# Replacements in an antibody Fv against a DUF6922 protein

The target was a DUF6922 domain-containing protein from the Microgenomates group. Its site combined the N-terminal tail, nearby loops and a helical surface bearing hydrophobic side chains and lysine.

Target sequence: MSNHPPKRLQATLWSNQVDNLDLNKDKNYIIHQILSIGSLEDWKWLFKIYPLNVLKTTFIKEPAKIYQPERFSLARILLGLKNHEFTKEYYVVNTPRIIRSKSA

Starting Fv: VH: EVQLVESGGGLVKPGGSLRLSCAASGFTFSDYGMHWVRQTPEKRLEWVATINADGGNTYFPDSVKGRFTISRDNAKNSLYLQMNSLRAEDTAVYYCARDSDYDDDIYYHPMDVWGQGTTVTVSS VL: DIVMTQTPLSLSVTPGQPASISCKSSQRLVDSDGYSALNWYLQKPGQSPQLLIYYAKLRYSGVPDRFSGSGSGTDFTLKISRVEAEDVGVYYCMQNLRLPFTFGGGTKVEIK

Numbering is sequential along each chain, and antibody residues are marked heavy or light. Initially, heavy CDR3 lay against the target's F47 to L52 stretch, light D31 and D33 formed salt bridges with target K48, and light CDR2 reached target L23, N24 and N53. All structures and binding effects here were computed, and only experiments could confirm them.

## Heavy S100N/light Y35V

Under heavy S100N/light Y35V, predicted affinity fell sharply. Heavy S100 had rested on target P51, while light Y35, in CDR1, had touched target S2, L23, W45 and I49 and hydrogen-bonded to the H4 backbone. The mutant could not be placed reliably, and the pairing left each replacement's share of the loss unclear.

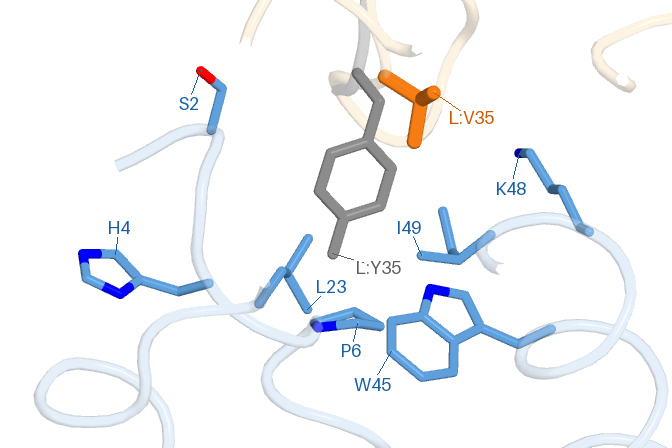
Light Y35V laid onto the earlier pose near target H4, W45 and I49, with the old side chain gray, the new one orange and target residues blue. In every panel, a dashed line is a polar contact in that particular model; only those that persist from model to model count as bonds in the text.

## Heavy D101N

When heavy D101N was made, modelled binding went up. This CDR3 aspartate had no stable contact, whereas asparagine hydrogen-bonded to the backbone of target F47 and Y50 and packed against F47 and L52. An amide can donate hydrogen bonds to backbone carbonyls and a carboxylate cannot, which probably outweighed a lost bond from heavy H109 to target K48. The replacement was kept.

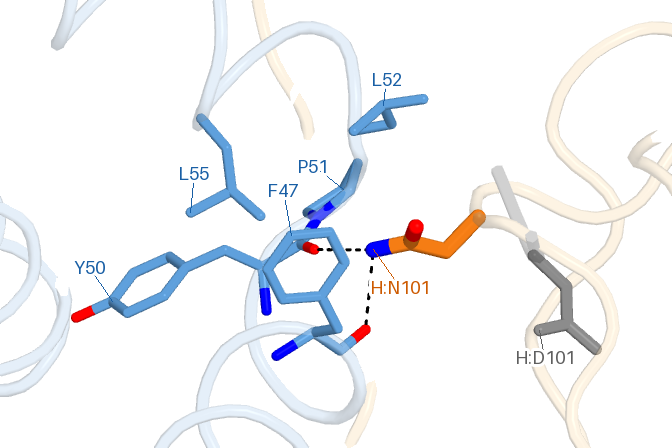
Heavy D101N beside target F47, Y50 and L52.

## Heavy D99T/light K57Y

With heavy D99T/light K57Y applied, predicted binding was enhanced. Light K57, in CDR2, had bonded to the target M1 backbone. Tyrosine instead lay against target N3, D22 and N24, hydrogen-bonding to D22 and, through its backbone, N24. Heavy position 99 made no lasting contact either way, so tyrosine was the likelier contributor, though it was never tested alone. Both were carried forward.

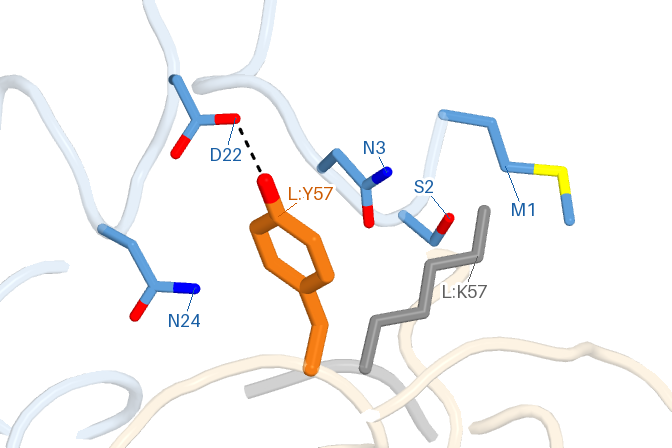
Light K57Y among target M1, N3, D22 and N24.

## Light Y55E

Between the best design so far and the light Y55E mutant, the former was by far the better predicted binder. This CDR2 ring had covered target K48 and I49, and glutamate gave no dependable binding geometry. A negative charge near the lysine apparently could not replace aromatic packing.

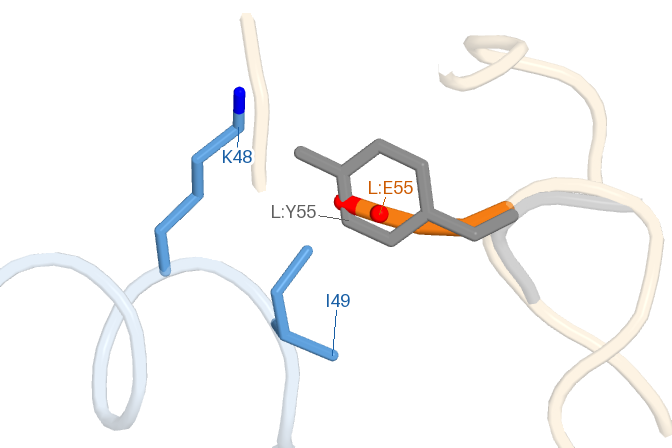
Light Y55E overlaid on the earlier pose beside target K48 and I49.

## Light Y35D

Once light Y35D was made, the Fv was predicted to bind much worse. Aspartate gained a salt bridge to target K48 but gave up the tyrosine's hydrogen bonds to target H4 and W45, and light Y57 lost its hold on target D22. Another charge partner for K48 seemed a poor trade for reaching the tail.

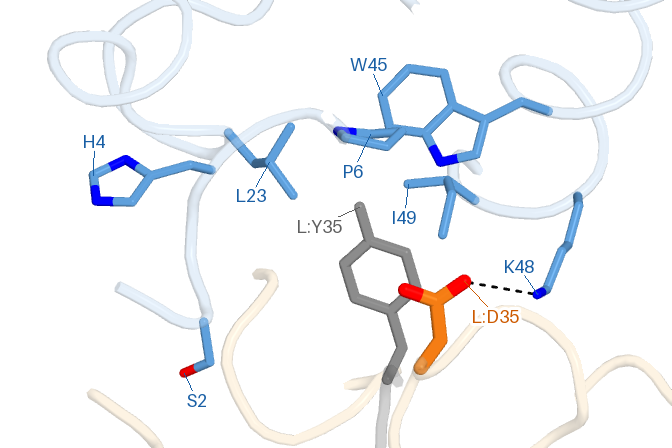
Light Y35D near target H4, W45 and K48.

## Light Y35W

The computed effect of light Y35W on binding was strongly negative. Tryptophan touched target M1, L23 and I49 but reproduced neither of the tyrosine's hydrogen bonds, suggesting that aromatic bulk alone was insufficient.

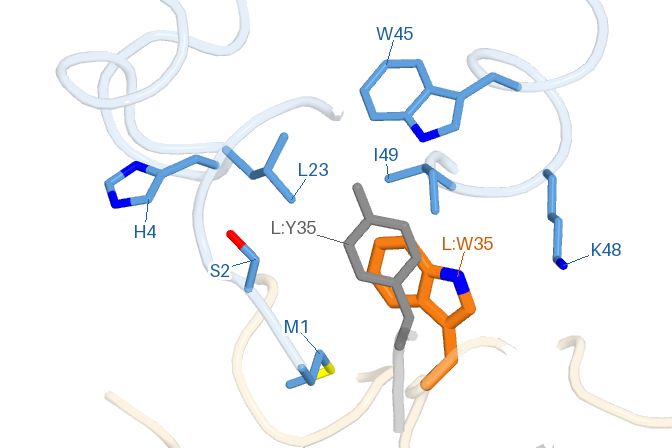
Light Y35W near target M1, L23 and I49.

## Light Y35S

Under light Y35S, predicted affinity dropped steeply. No trustworthy complex emerged. Serine retained a hydroxyl, but presumably held it too far from target H4 and W45, with no ring to cover I49.

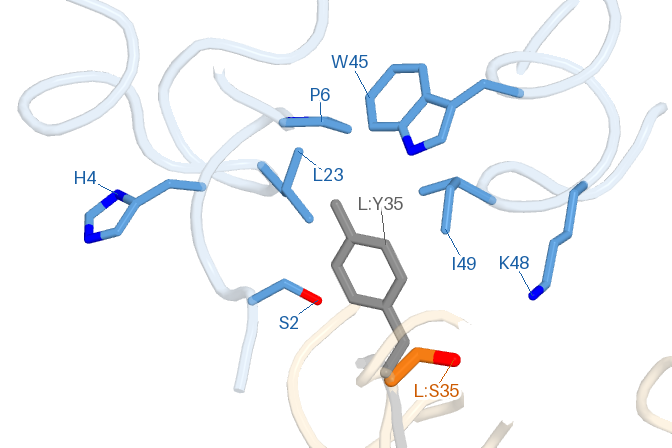
Light Y35S with target H4, W45 and I49.

## Light Y54I

When light Y54I was introduced, computed binding went up. This framework tyrosine had touched target Y50 and P51, and isoleucine kept only P51. However, light L58 gained target I49 and Y50, so the smaller side chain may have let its neighbour settle closer. Heavy Y108 also took over from heavy Y107 on target K48. The replacement was retained.

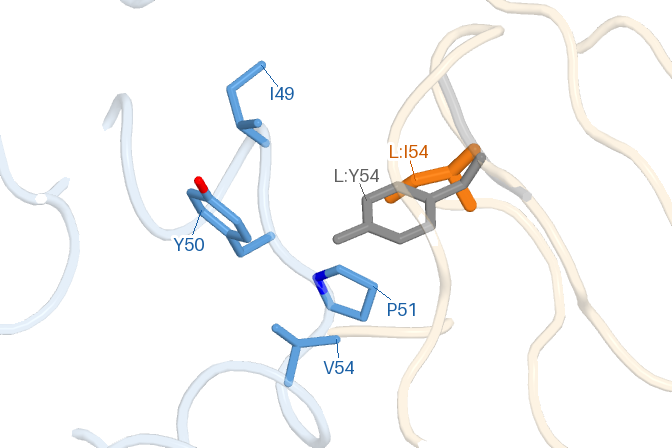
Light Y54I beside target I49, Y50 and P51.

## Light L58A

With light L58A applied, binding was expected to be greatly reduced. Leucine had spanned target L23, N24, I49 and Y50, whereas alanine only grazed N24 and I49. The truncation probably removed a hydrophobic link between two parts of the site.

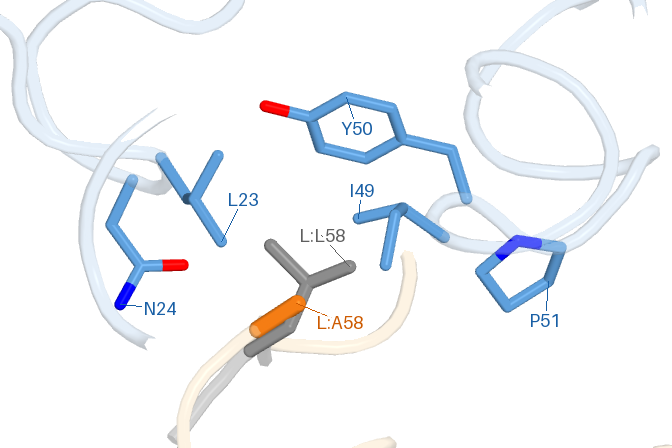
Light L58A among target L23, N24, I49 and Y50.

## Heavy S100M

Of the heavy S100M mutant and the best design so far, the latter was modelled to bind far better. Methionine kept the serine's main-chain hydrogen bond with target L52 and added packing on P51, but heavy Y108 and H109 left target K48. The extra bulk may have shifted CDR3.

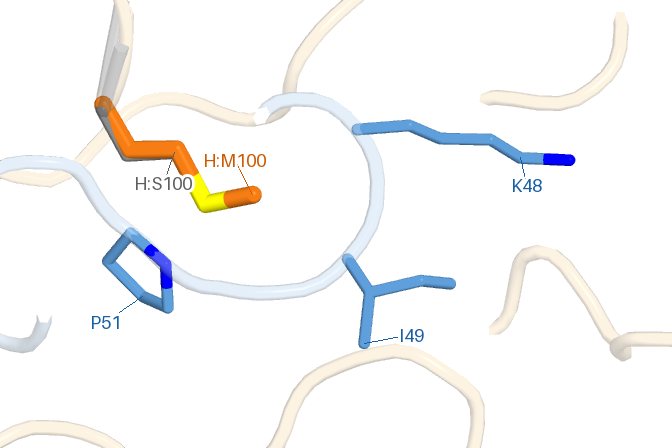
Heavy S100M near target K48 and P51.

## Light Y35I/Y57R

Once light Y35I/Y57R was made, the Fv was predicted to bind far worse. One tyrosine had hydrogen-bonded to target H4 and W45, the other to target D22. With both gone, no reliable arrangement was found, so the new contacts could not be assessed.

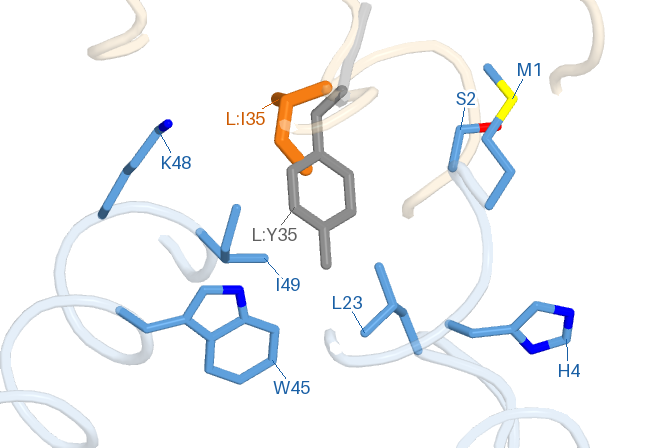
Light Y35I superimposed on the earlier pose near target H4, W45 and I49.

## Light Y60W

The predicted effect of light Y60W was strongly negative. Tryptophan still lay on target P51 and N53 but lost the hydrogen bond to N53, which light S61 also stopped touching. Both the missing hydroxyl and the larger ring could have contributed.

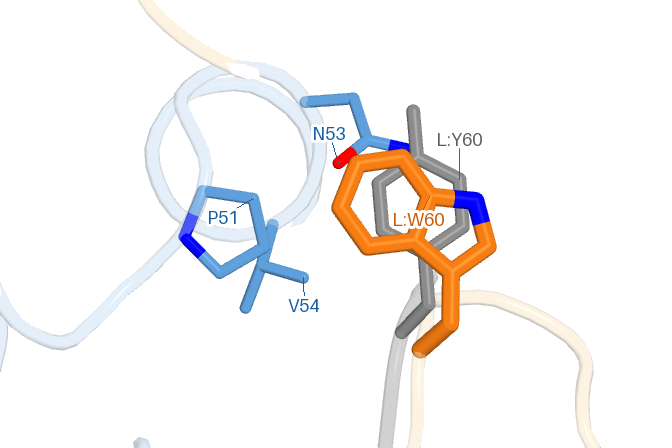
Light Y60W against target P51, N53 and V54.

## Heavy H109I

Under heavy H109I, modelled affinity went down. Histidine had leaned on target K48, whereas isoleucine found no consistent partner, and heavy Y108 lost that lysine too. A flat ring may have suited the lysine's long side chain better than a branched one.

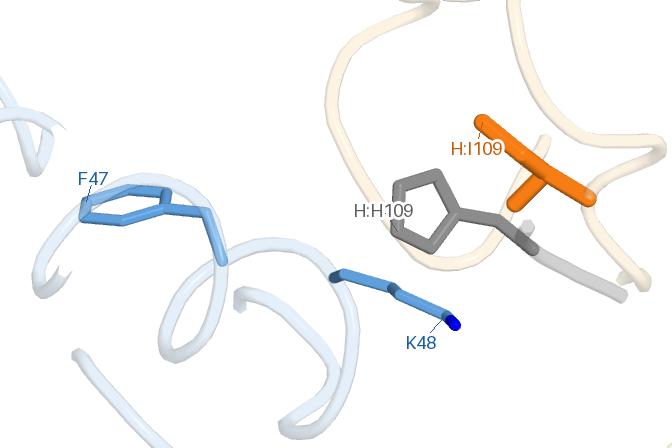
Heavy H109I near target F47 and K48.

## Light Y35Q

When light Y35Q was made, predicted binding fell a long way. Glutamine preserved the bond to the target H4 backbone and packing on I49, but lost S2 and W45. Partial mimicry of tyrosine appeared inadequate, although contacts with target D22 and K48 were also lost elsewhere.

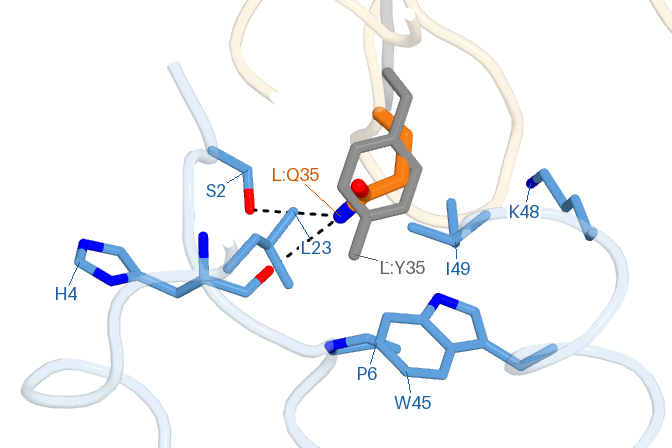
Light Y35Q with target S2, H4, W45 and I49.

## Heavy Y32S/light Y57G

With heavy Y32S/light Y57G applied, computed binding was much reduced. Heavy Y32, in CDR1, had only brushed target L52, and serine made no stable contact. Glycine kept the backbone bond to target N24 but lost all the side-chain contacts of light Y57. That looked like the larger loss, though the two were not separated.

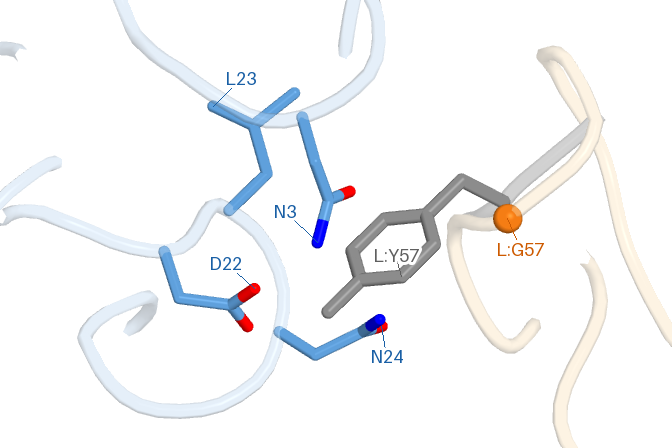
Light Y57G beside target N3, D22 and N24.

## Light R59Y

Between the best design so far and the light R59Y mutant, neither was clearly the better predicted binder. Both residues touched target N24 and bonded to it through their backbone, which plausibly explained the tolerance. Arginine stayed.

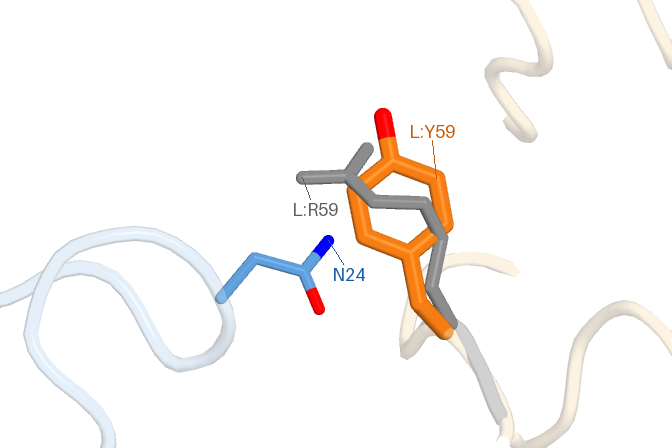
Light R59Y next to target N24.

## Heavy N101H/light Y60F

Once heavy N101H/light Y60F was made, the Fv was expected to bind worse. Histidine traded hydrogen bonds to the target F47 and Y50 backbone for bonding to the K48 backbone. Phenylalanine kept its packing on target P51 and N53 but could not hydrogen-bond. Either change could have been responsible.

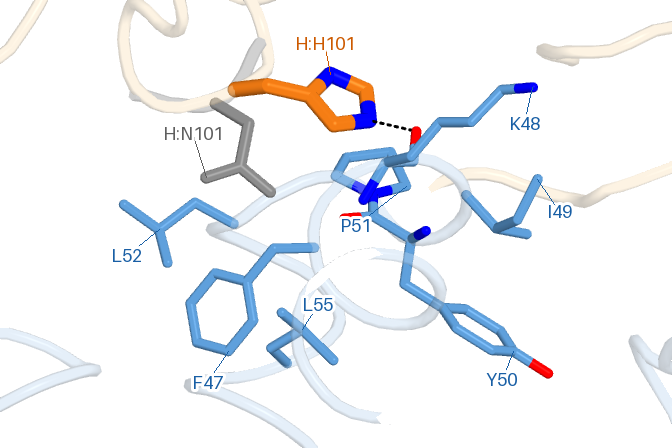
Heavy N101H among target F47, K48, Y50 and P51.

## Light Y35I

The modelled effect of light Y35I alone was severely negative. Even with light Y57 intact, the mutant had no convincing placement. Isoleucine offered hydrophobic surface, but presumably lacked the reach and polarity to engage target H4 and W45.

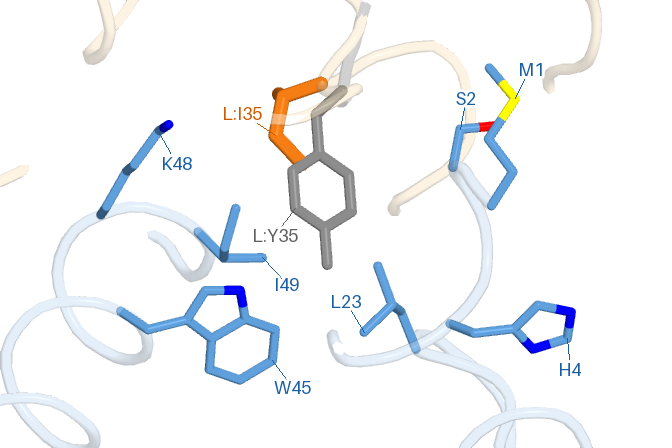
Light Y35I laid onto the earlier pose beside target H4, W45 and I49.

## What this target wanted

The best design overall carried heavy D99T/D101N and light Y54I/K57Y. It was predicted to bind far better than the starting Fv, with a confidently modelled interface.

Final Fv: VH: EVQLVESGGGLVKPGGSLRLSCAASGFTFSDYGMHWVRQTPEKRLEWVATINADGGNTYFPDSVKGRFTISRDNAKNSLYLQMNSLRAEDTAVYYCARTSNYDDDIYYHPMDVWGQGTTVTVSS VL: DIVMTQTPLSLSVTPGQPASISCKSSQRLVDSDGYSALNWYLQKPGQSPQLLIIYAYLRYSGVPDRFSGSGSGTDFTLKISRVEAEDVGVYYCMQNLRLPFTFGGGTKVEIK

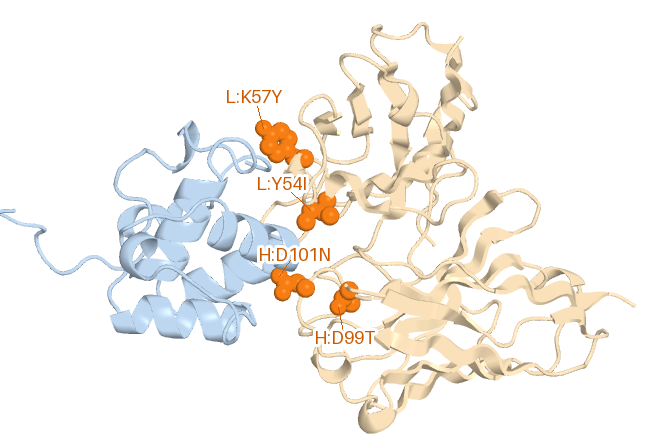
The final complex, with the target pale blue, the binder pale orange and side chains changed from the start as orange spheres.

The predictions favored tyrosine at light 35, where it combined packing with hydrogen bonds to target H4 and W45 and every alternative tried fared far worse. They also favored an amide at heavy 101 for the target backbone, isoleucine at light 54, leucine at light 58, and tyrosines at light 55, light 60 and, on paired evidence only, light 57. Heavy Y102 covered target F47 and L52, while target K48 was held by the carboxylates of light D31 and D33 and the rings of light Y55 and heavy Y108 and H109.

The computed results argued against swapping light Y35 or Y55 for acids, enlarging light Y35 or Y60 to tryptophan, trimming light L58, or adding bulk at heavy 100. Light 59, which hydrogen-bonded through its backbone, tolerated a very different side chain.